Design review of an antibody Fv against an antirestriction protein

The target was an antirestriction protein from Alphaproteobacteria, or possibly one domain of it.

Target sequence: MTLPPKIEANLVPEDQRLSVLPHFFGFAQMLRAEALTFGYMAKLSIDYTGGYWHYYKLDNGGFYMAPAIDTPMRVEWIGNGYQGTMSSDAAGIVATLFAINQLADELRTDAMVELYHALLDFGTEHAEQAAILSAID

Starting Fv: VH: EVQLVQSGAEVKKPGSSVKVSCKASGGTFRNSLISWVRQAPGQGLEWMGAIFLYYDNINYAQKFQGRVTITADESTSTAYMELSSLRSEDTAVYYCARQDANEDTPTYWGQGTLVTVSS VL: NFMLTQPHSVSESPGKTVTISCTRSSGSLEGVTFQWYQQRPGSAPTTVIYEDDKRPSGVPDRFSGSIDSSSNSASLTISGLKTEDEADYYCQSFDDVKFKGVFGGGTKLTVL

Co-folded model of the target and the binder:
């Protein structure tokens, strides 16, 4: 018996970054999607001070972005009382989940709901799944 | 309210250049893709190129490569299209069009600028 | 590189429904959206559909857009035709890799 294939995250190379946000969010929403993700990260972590972000495409059609920070991030969310520390990759998944959830509420489209669930599925397979799932609960 | 106001009509001689301006109001200028589209008399719409300041991205249609230059001045929220080496077949109405990448809004069009190329 | 093909003209009676097609000659519709513009003589174009099926504020709900991936095409449907709908209609394909637009040749709608 073999395990089912894991969802893989594929770093978007520099020469493909311009098409990523319009691909997942549409042109008219692409900058709002980015701004929401940055805004949630700033609310979630005192350790976030801006900088470069990595973009990731998931094999299941999902997307997330994460700060290119190689030290752990303290994450705190007033909405559910979560406090903890996670990698910048995990924090990026959390911030992206919050951003997509807000867009799903605003746009009321199946596409945004599917995008949320594709990323959530990846989060449940992630090495830091306990922290990710607790932060978004 | 989003508005695009273009510079006035121009009459040009063959071989010269024209520079058309497009002043945007409303929204955040750098978040918009500004496209230039022309329409010769009795003809369809023809895409010429676009500028997207957020990514510092400028693209030209191959037909106009080498003759068209698109620029923008963020401090005045104004885009420019310059077409050089004018010929009589460049006689057209030149439009700017704005697509915002942050707000869920339709494409907005400028009023058009008639450029007439004649001797 | 691709072309967008529209019928040159269509005509239909008031109260009826018309569909204007816009067929893309090659390539995937992935990362591609379609816009539809209405242009009356002597006027700038105005948007009637953007991002495939979104209708701007002020555009009547009898205007609708759709995508058929199997035929690589977009369609503008106008129901309950009125004489004021008589205009030229252009489709535009927007490529989100290159931030480039391509226009169809336009369709003259006559309302008899």
């Amino acid at each position: 018996m073999t395990l089912p294939p894991k969802i893989e995250a594929n770093l978007v190379p520099e020469d493909q970054r311009l098409s990523v946000l319009p691909h997942f969010f549409g042109f008219a929403q692409m900058l709002r999607a980015e701004a929401l993700t940055f805004g949630y990260m700033a609310k979630l972590s005192i350790d976030y001070t801006g900088g470069y972000w990595h973009y990731y495409k998931l094999d299941n059609g999902g997307f997330y972005m994460a700060p290119a920070i190689d030290t752990p991030m303290r994450v705190e969310w007033i909405g559910n009382g979560y406090q903890g520390t996670m990698s910048s990759d995990a924090a990026g998944i959390v911030a992206t989940l919050f951003a997509i959830n807000q867009l799903a509420d605003e746009l009321r489209t199946d596409a945004m709901v599917e995008l949320y669930h594709a990323l959530l599925d990846f989060g449940t397979e992630h090495a830091e799944q306990a922290a990710i799932l607790s932060a978004i609960d | 309210e989003v508005q695009l106001v273009q510079s006035g009509a121009e009459v040009k001689k063959p071989g010269s250049s024209v520079k058309v301006s497009c002043k945007a109001s409303g929204g955040t200028f750098r978040n918009s893709l500004i496209s230039w589209v022309r329409q010769a008399p009795g003809q369809g719409l023809e895409w010429m190129g676009a500028i997207f300041l957020y990514y510092d991205n400028i693209n030209y249609a191959q037909k106009f490569q080498g003759r068209v230059t698109i620029t923008a001045d963020e401090s005045t929220s104004t885009a420019y299209m310059e077409l050089s080496s004018l010929r009589s077949e460049d006689t057209a109405v030149y439009y700017c069009a704005r697509q915002d990448a942050n707000e869920d809004t339709p494409t907005y069009w400028g009023q058009g600028t008639l450029v007439t190329v004649s001797s | 590189n691709f072309m967008l093909t529209q019928p040159h003209s269509v005509s239909e009676s008031p109260g009826k429904t018309v569909t204007i097609s816009c067929t893309r000659s090659s390539g995937s519709l992935e990362g591609v959206t379609f816009q539809w513009y209405q242009q009356r003589p002597g006027s700038a174009p105005t948007t009637v559909i953007y991002e495939d099926d979104k209708r701007p504020s002020g555009v009547p709900d009898r205007f609708s857009g759709s995508i058929d991936s199997s035929s690589n095409s977009a369609s503008l449907t106008i129901s309950g035709l009125k004489t004021e709908d008589e205009a030229d209609y252009y489709c535009q394909s927007f490529d989100d890799v290159k931030f480039k637009g391509v226009f169809g040749g336009g369709t003259k709608l006559t309302v008899l």

The site was a helical surface where target L18, L21, P22, F27, A28, M30 and L31 offered nonpolar side chains, alongside the polar S19, H23 and E34. Residues are numbered sequentially along each chain, not by an antibody scheme. All structures and binding outcomes here were computed, and none was measured. Each mutant was made from and compared with the reference, the best design so far, initially the starting Fv.

For heavy L33I/F52L/D100G, predicted binding deteriorated sharply. Heavy L33 and F52 had both rested against target F27, with F52 also reaching target M30, while heavy D100 only grazed the site. The mutant could not be placed reliably on the target, so the loss could not be traced to any one replacement.

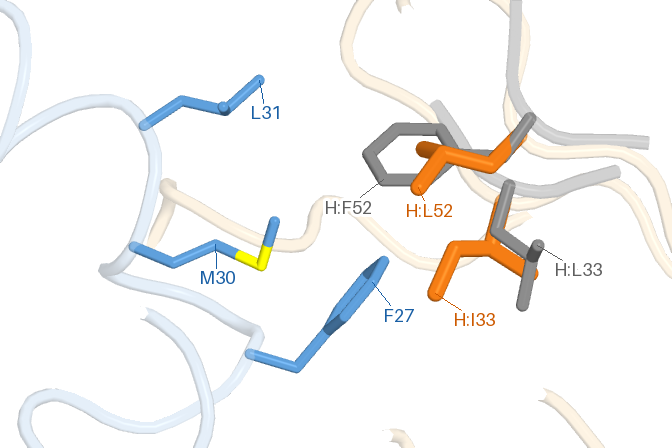
Heavy F52L/L33I laid onto the reference pose near target F27, M30 and L31, with old side chains gray, new ones orange and target residues blue. Here and below, any dashes link polar atoms that lie close in one sampled model; only those that persist from model to model count as bonds in the text.

The modelled effect of heavy L33V was a large reduction in binding. No dependable bound structure emerged. Valine is shorter than leucine and branches closer to the backbone, so the contact with target F27 probably required leucine's reach or shape as well as its nonpolar character.

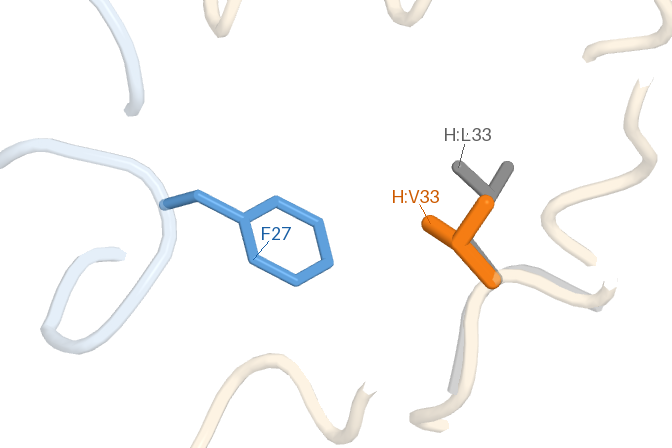
Heavy L33V beside target F27.

With heavy A101L/N102S and light D96F installed, the Fv was predicted to be a far inferior binder. Heavy A101 had nestled among target F27, M30 and L31, making backbone hydrogen bonds to the last two. Heavy N102 had hydrogen-bonded to the backbone of target R32, and light D96 had touched target P22. Leucine may have been too large for the alanine's close approach, though the mutant's placement was too uncertain to tell.

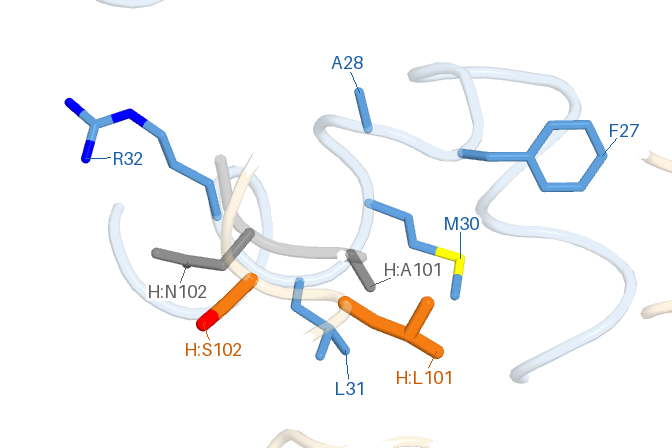
Heavy A101L/N102S with target F27, A28, M30, L31 and R32.

The computed affinity of heavy N57Y/E103R with light D96L roughly equalled that of the reference. Heavy Y57 picked up target L18, heavy R103 formed a backbone hydrogen bond with target A28, and light L96 met target P22 as the aspartate had. The added contacts brought no clear net benefit, and the starting Fv remained the reference.

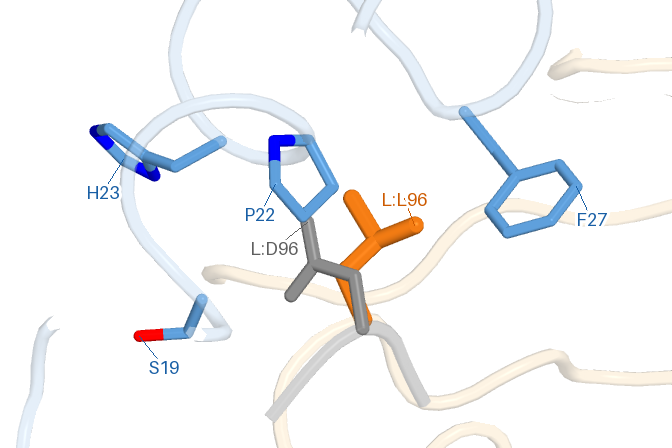
Light D96L with target S19, P22, H23 and F27.

When heavy Y54S/Y55T and light E30D were introduced, the prediction was impaired binding. Heavy Y54 had covered target L31 and hydrogen-bonded to target E34, whereas serine only brushed L31. Heavy T55 kept target L18 but lost M30, and the shorter light D30 no longer held target H23. Neighbouring contacts with target M30 also disappeared. All three side chains had shrunk, suggesting a loss of reach.

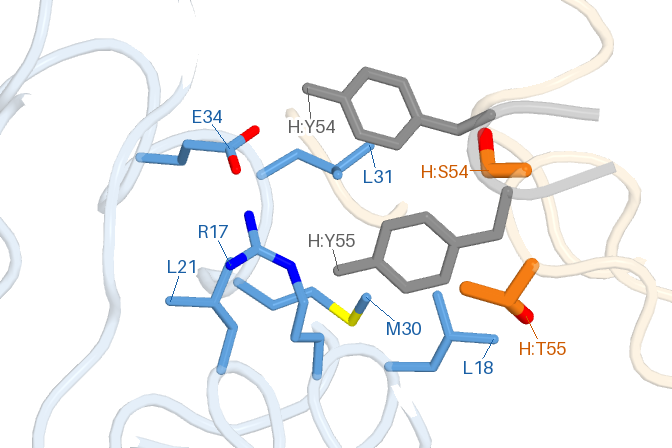
Heavy Y54S/Y55T with target L18, L21, M30, L31 and E34.

For heavy N102M, predicted binding improved, and this mutant became the reference. Methionine lay against target L31 and R32 as asparagine had, but gave up the hydrogen bond to the R32 backbone. That bond was apparently dispensable, perhaps because it did not repay the cost of taking an amide out of water.

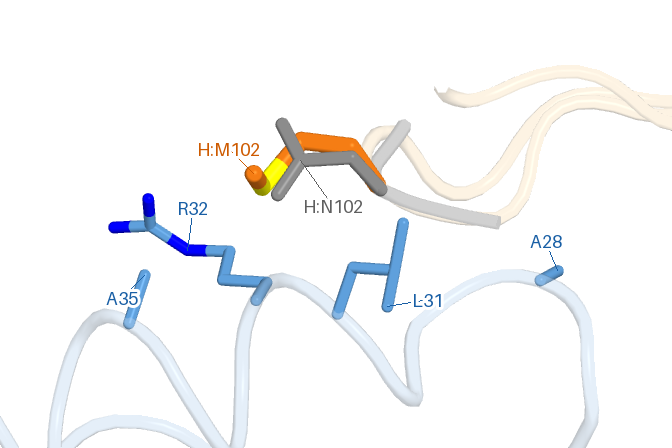
Heavy N102M with target A28, L31, R32 and A35.

The computed effect of heavy F52A/M102D was a steep reduction in binding. Alanine removed the ring that had spanned target F27 and M30, and aspartate put a charge where methionine had met target L31 and R32. Either could have been costly, even with the arginine nearby, but there was no trustworthy complex to inspect.

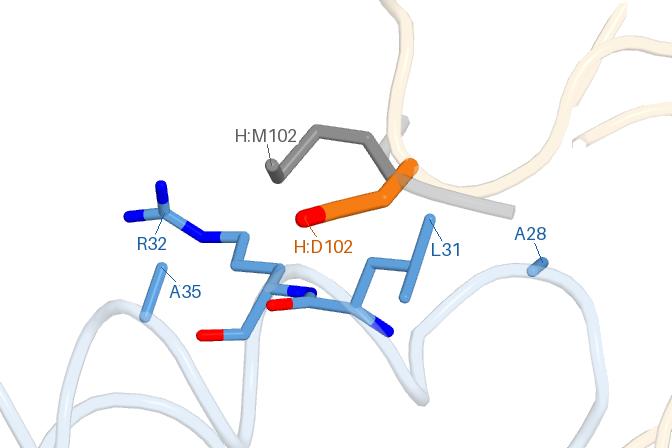
Heavy M102D with target A28, L31, R32 and A35.

With heavy F52W/Y54L and light F99M in place, the Fv was modelled as a much poorer binder. Heavy F52 and light F99 had both pressed against target F27, and heavy Y54 had supplied a hydrogen bond to target E34 that a leucine side chain cannot make. The binding geometry was unresolved, and the effects of changing three aromatics could not be separated.

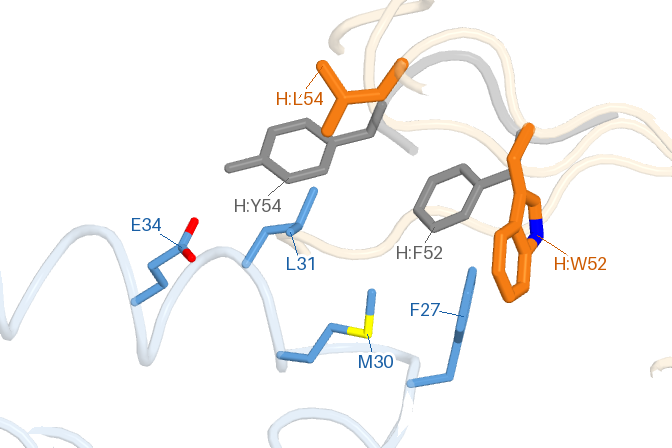
Heavy F52W/Y54L laid onto the reference pose near target F27, M30, L31 and E34.

The predicted affinity of heavy P106R with light G31D far exceeded that of the reference, and both replacements were carried forward. Light G31 had made no lasting contact, whereas aspartate lay against target H23 and hydrogen-bonded to it, a natural pairing of carboxylate and imidazole. Heavy position 106 had no stable target contact before or after, but removing proline may have reshaped the loop, since heavy T105 now met target A28. Light D96 gained packing and a hydrogen bond at target F27, while heavy Q99 lost its packing there and two other hydrogen bonds to the target backbone went. The histidine contact was the most direct explanation, although neither replacement was tested alone.

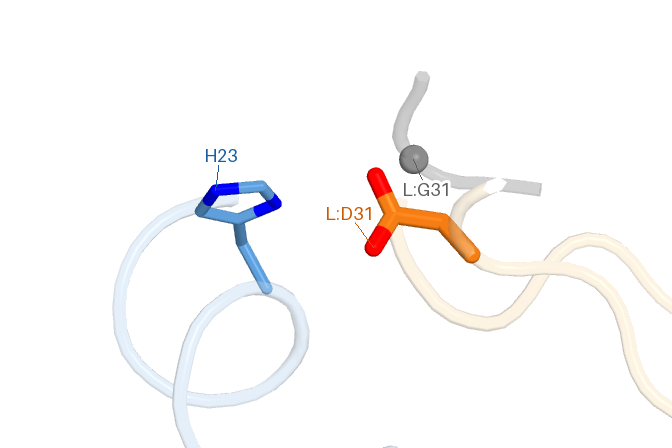
Light G31D beside target H23.

When heavy Y55D was introduced, the computed verdict was severely impaired binding. The tyrosine had lain across target L18 and M30, and the mutant had no convincing bound arrangement. A short, charged side chain probably suited this nonpolar patch poorly, in keeping with the M30 contact lost earlier with threonine.

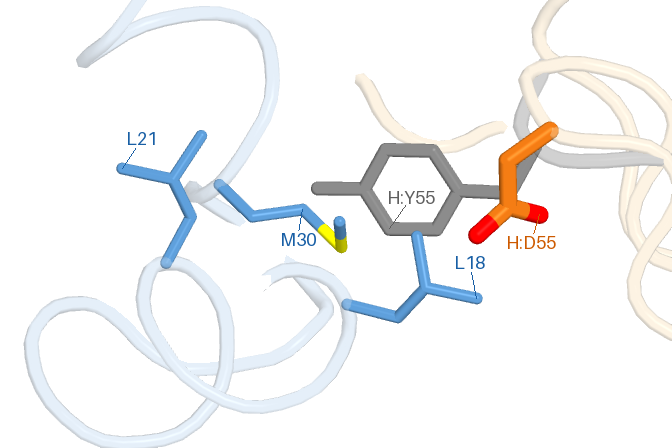
Heavy Y55D laid onto the reference pose near target L18, L21 and M30.

For heavy L33I/A101V, modelled binding deteriorated greatly. Both original residues had touched target F27, and heavy A101 also held a backbone hydrogen bond to target L31. The new contacts could not be established, but branching next to the backbone may have crowded either position.

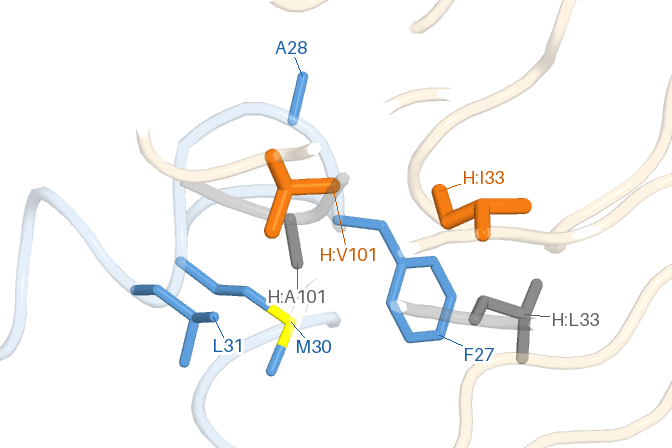
Heavy L33I/A101V with target F27, A28, M30 and L31.

The predicted effect of light D96F/V97S was a large drop in binding. Light F96 contacted target P22 and F27 but lacked the aspartate's hydrogen bond to the F27 backbone. Light V97 had covered target S19, P22 and H23, whereas serine merely skimmed S19. Heavy A101 also lost its packing against target M30 and its bond to L31. The added ring apparently could not offset these losses.

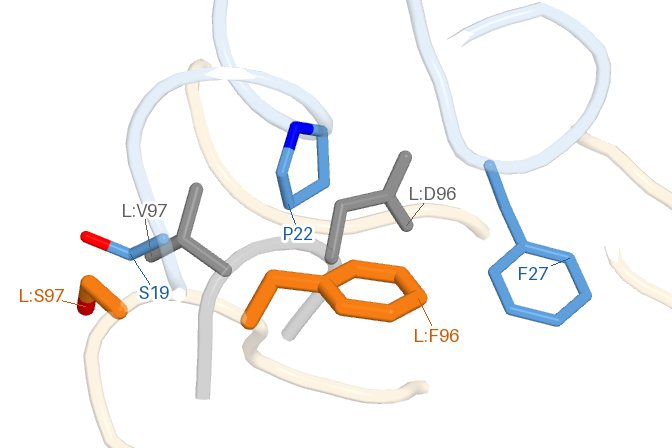
Light D96F/V97S near target S19, P22 and F27, with the reference laid onto the mutant's pose.

With heavy Y54R/N57K and light V97T installed, the Fv was expected to be an inferior binder. Heavy R54 kept target L31 and exchanged the hydrogen bond to target E34 for a salt bridge, while heavy K57 found no steady partner. Light T97 retained target P22 and H23 but not S19, and heavy A101 again lost its M30 contact and L31 bond. The new charge pair was not enough to carry this combination.

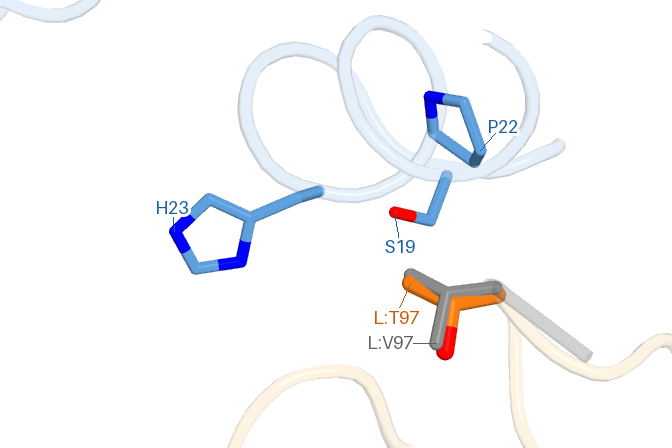
Light V97T with target S19, P22 and H23.

The computed affinity of heavy N31D/L33I trailed far behind that of the reference. Heavy D31 still touched target L31 and heavy I33 still touched target F27, so the direct contacts did not explain the result. Elsewhere, heavy A101 loosened from target M30 and L31, and light E51 left target A28. A charge beside the target's leucine or the altered branching may have shifted the fit.

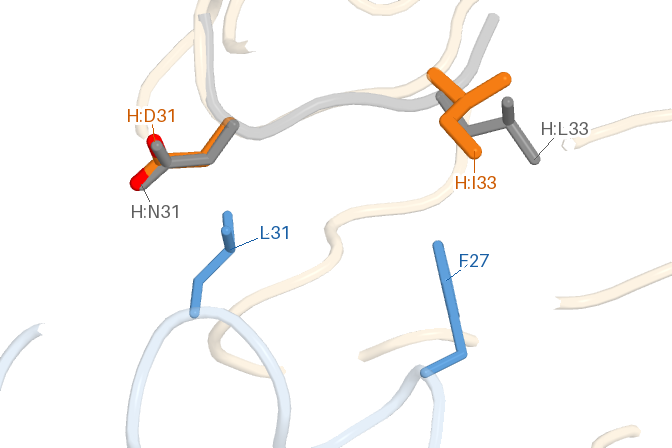
Heavy N31D/L33I with target F27 and L31.

When heavy Q99R/M102S and light G101S were introduced, the prediction was improved binding, and the mutant became the reference. Heavy Q99 had scarcely reached target F27, whereas the longer arginine settled against it, plausibly because its flat, charged end suits an aromatic ring. Heavy S102 gave up methionine's contacts with target L31 and R32, and light S101 made no stable contact. Light F99 gained target M30, while light E51 and F94 lost packing and heavy A101 lost its bond to target L31. The arginine may have outweighed these losses, but its share was not isolated.

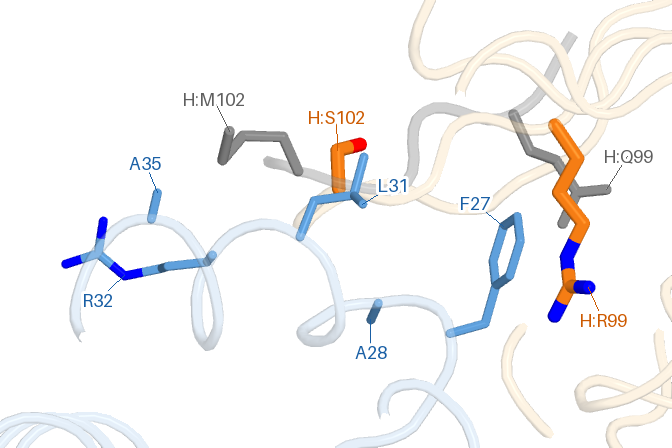
Heavy Q99R/M102S with target F27, A28, L31, R32 and A35.

This last mutant was the best design overall, carrying heavy Q99R/N102S/P106R and light G31D/G101S relative to the starting Fv. Its predicted binding was far better than at the start, and its interface was modelled with confidence.

Final Fv: VH: EVQLVQSGAEVKKPGSSVKVSCKASGGTFRNSLISWVRQAPGQGLEWMGAIFLYYDNINYAQKFQGRVTITADESTSTAYMELSSLRSEDTAVYYCARRDASEDTRTYWGQGTLVTVSS VL: NFMLTQPHSVSESPGKTVTISCTRSSGSLEDVTFQWYQQRPGSAPTTVIYEDDKRPSGVPDRFSGSIDSSSNSASLTISGLKTEDEADYYCQSFDDVKFKSVFGGGTKLTVL

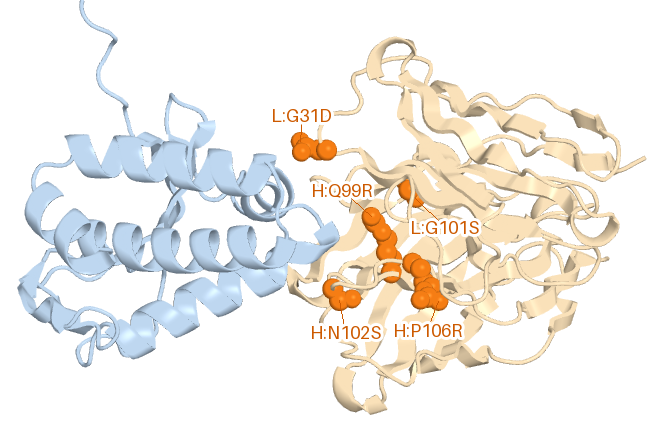
The final complex, with the target pale blue, the Fv pale orange and side chains that differ from the start as orange spheres.

The predictions favored a binder that surrounded target F27 with leucine at heavy 33, phenylalanine at heavy 52 and light 99, and a small alanine at heavy 101, joined in the best design by heavy R99, heavy T105 and light D96. Around that centre, they favored tyrosine at heavy 54 for target L31 and E34, tyrosine at heavy 55 for target L18 and M30, valine at light 97 for target S19, P22 and H23, and aspartate at light 31 as a hydrogen-bond partner for H23. Heavy 102 did better as methionine than as asparagine and accepted serine in the final combination.

The clearest things to avoid were valine at heavy 33 and aspartate at heavy 55, each tested alone. On the weaker evidence of combined replacements, the predictions also disfavored isoleucine at heavy 33, larger residues at heavy 101, changes to the aromatics at heavy 52 and 54, and polar residues at light 97. Overall, they appeared to reward a close fit to the nonpolar surface more consistently than added hydrogen bonds or charge pairs.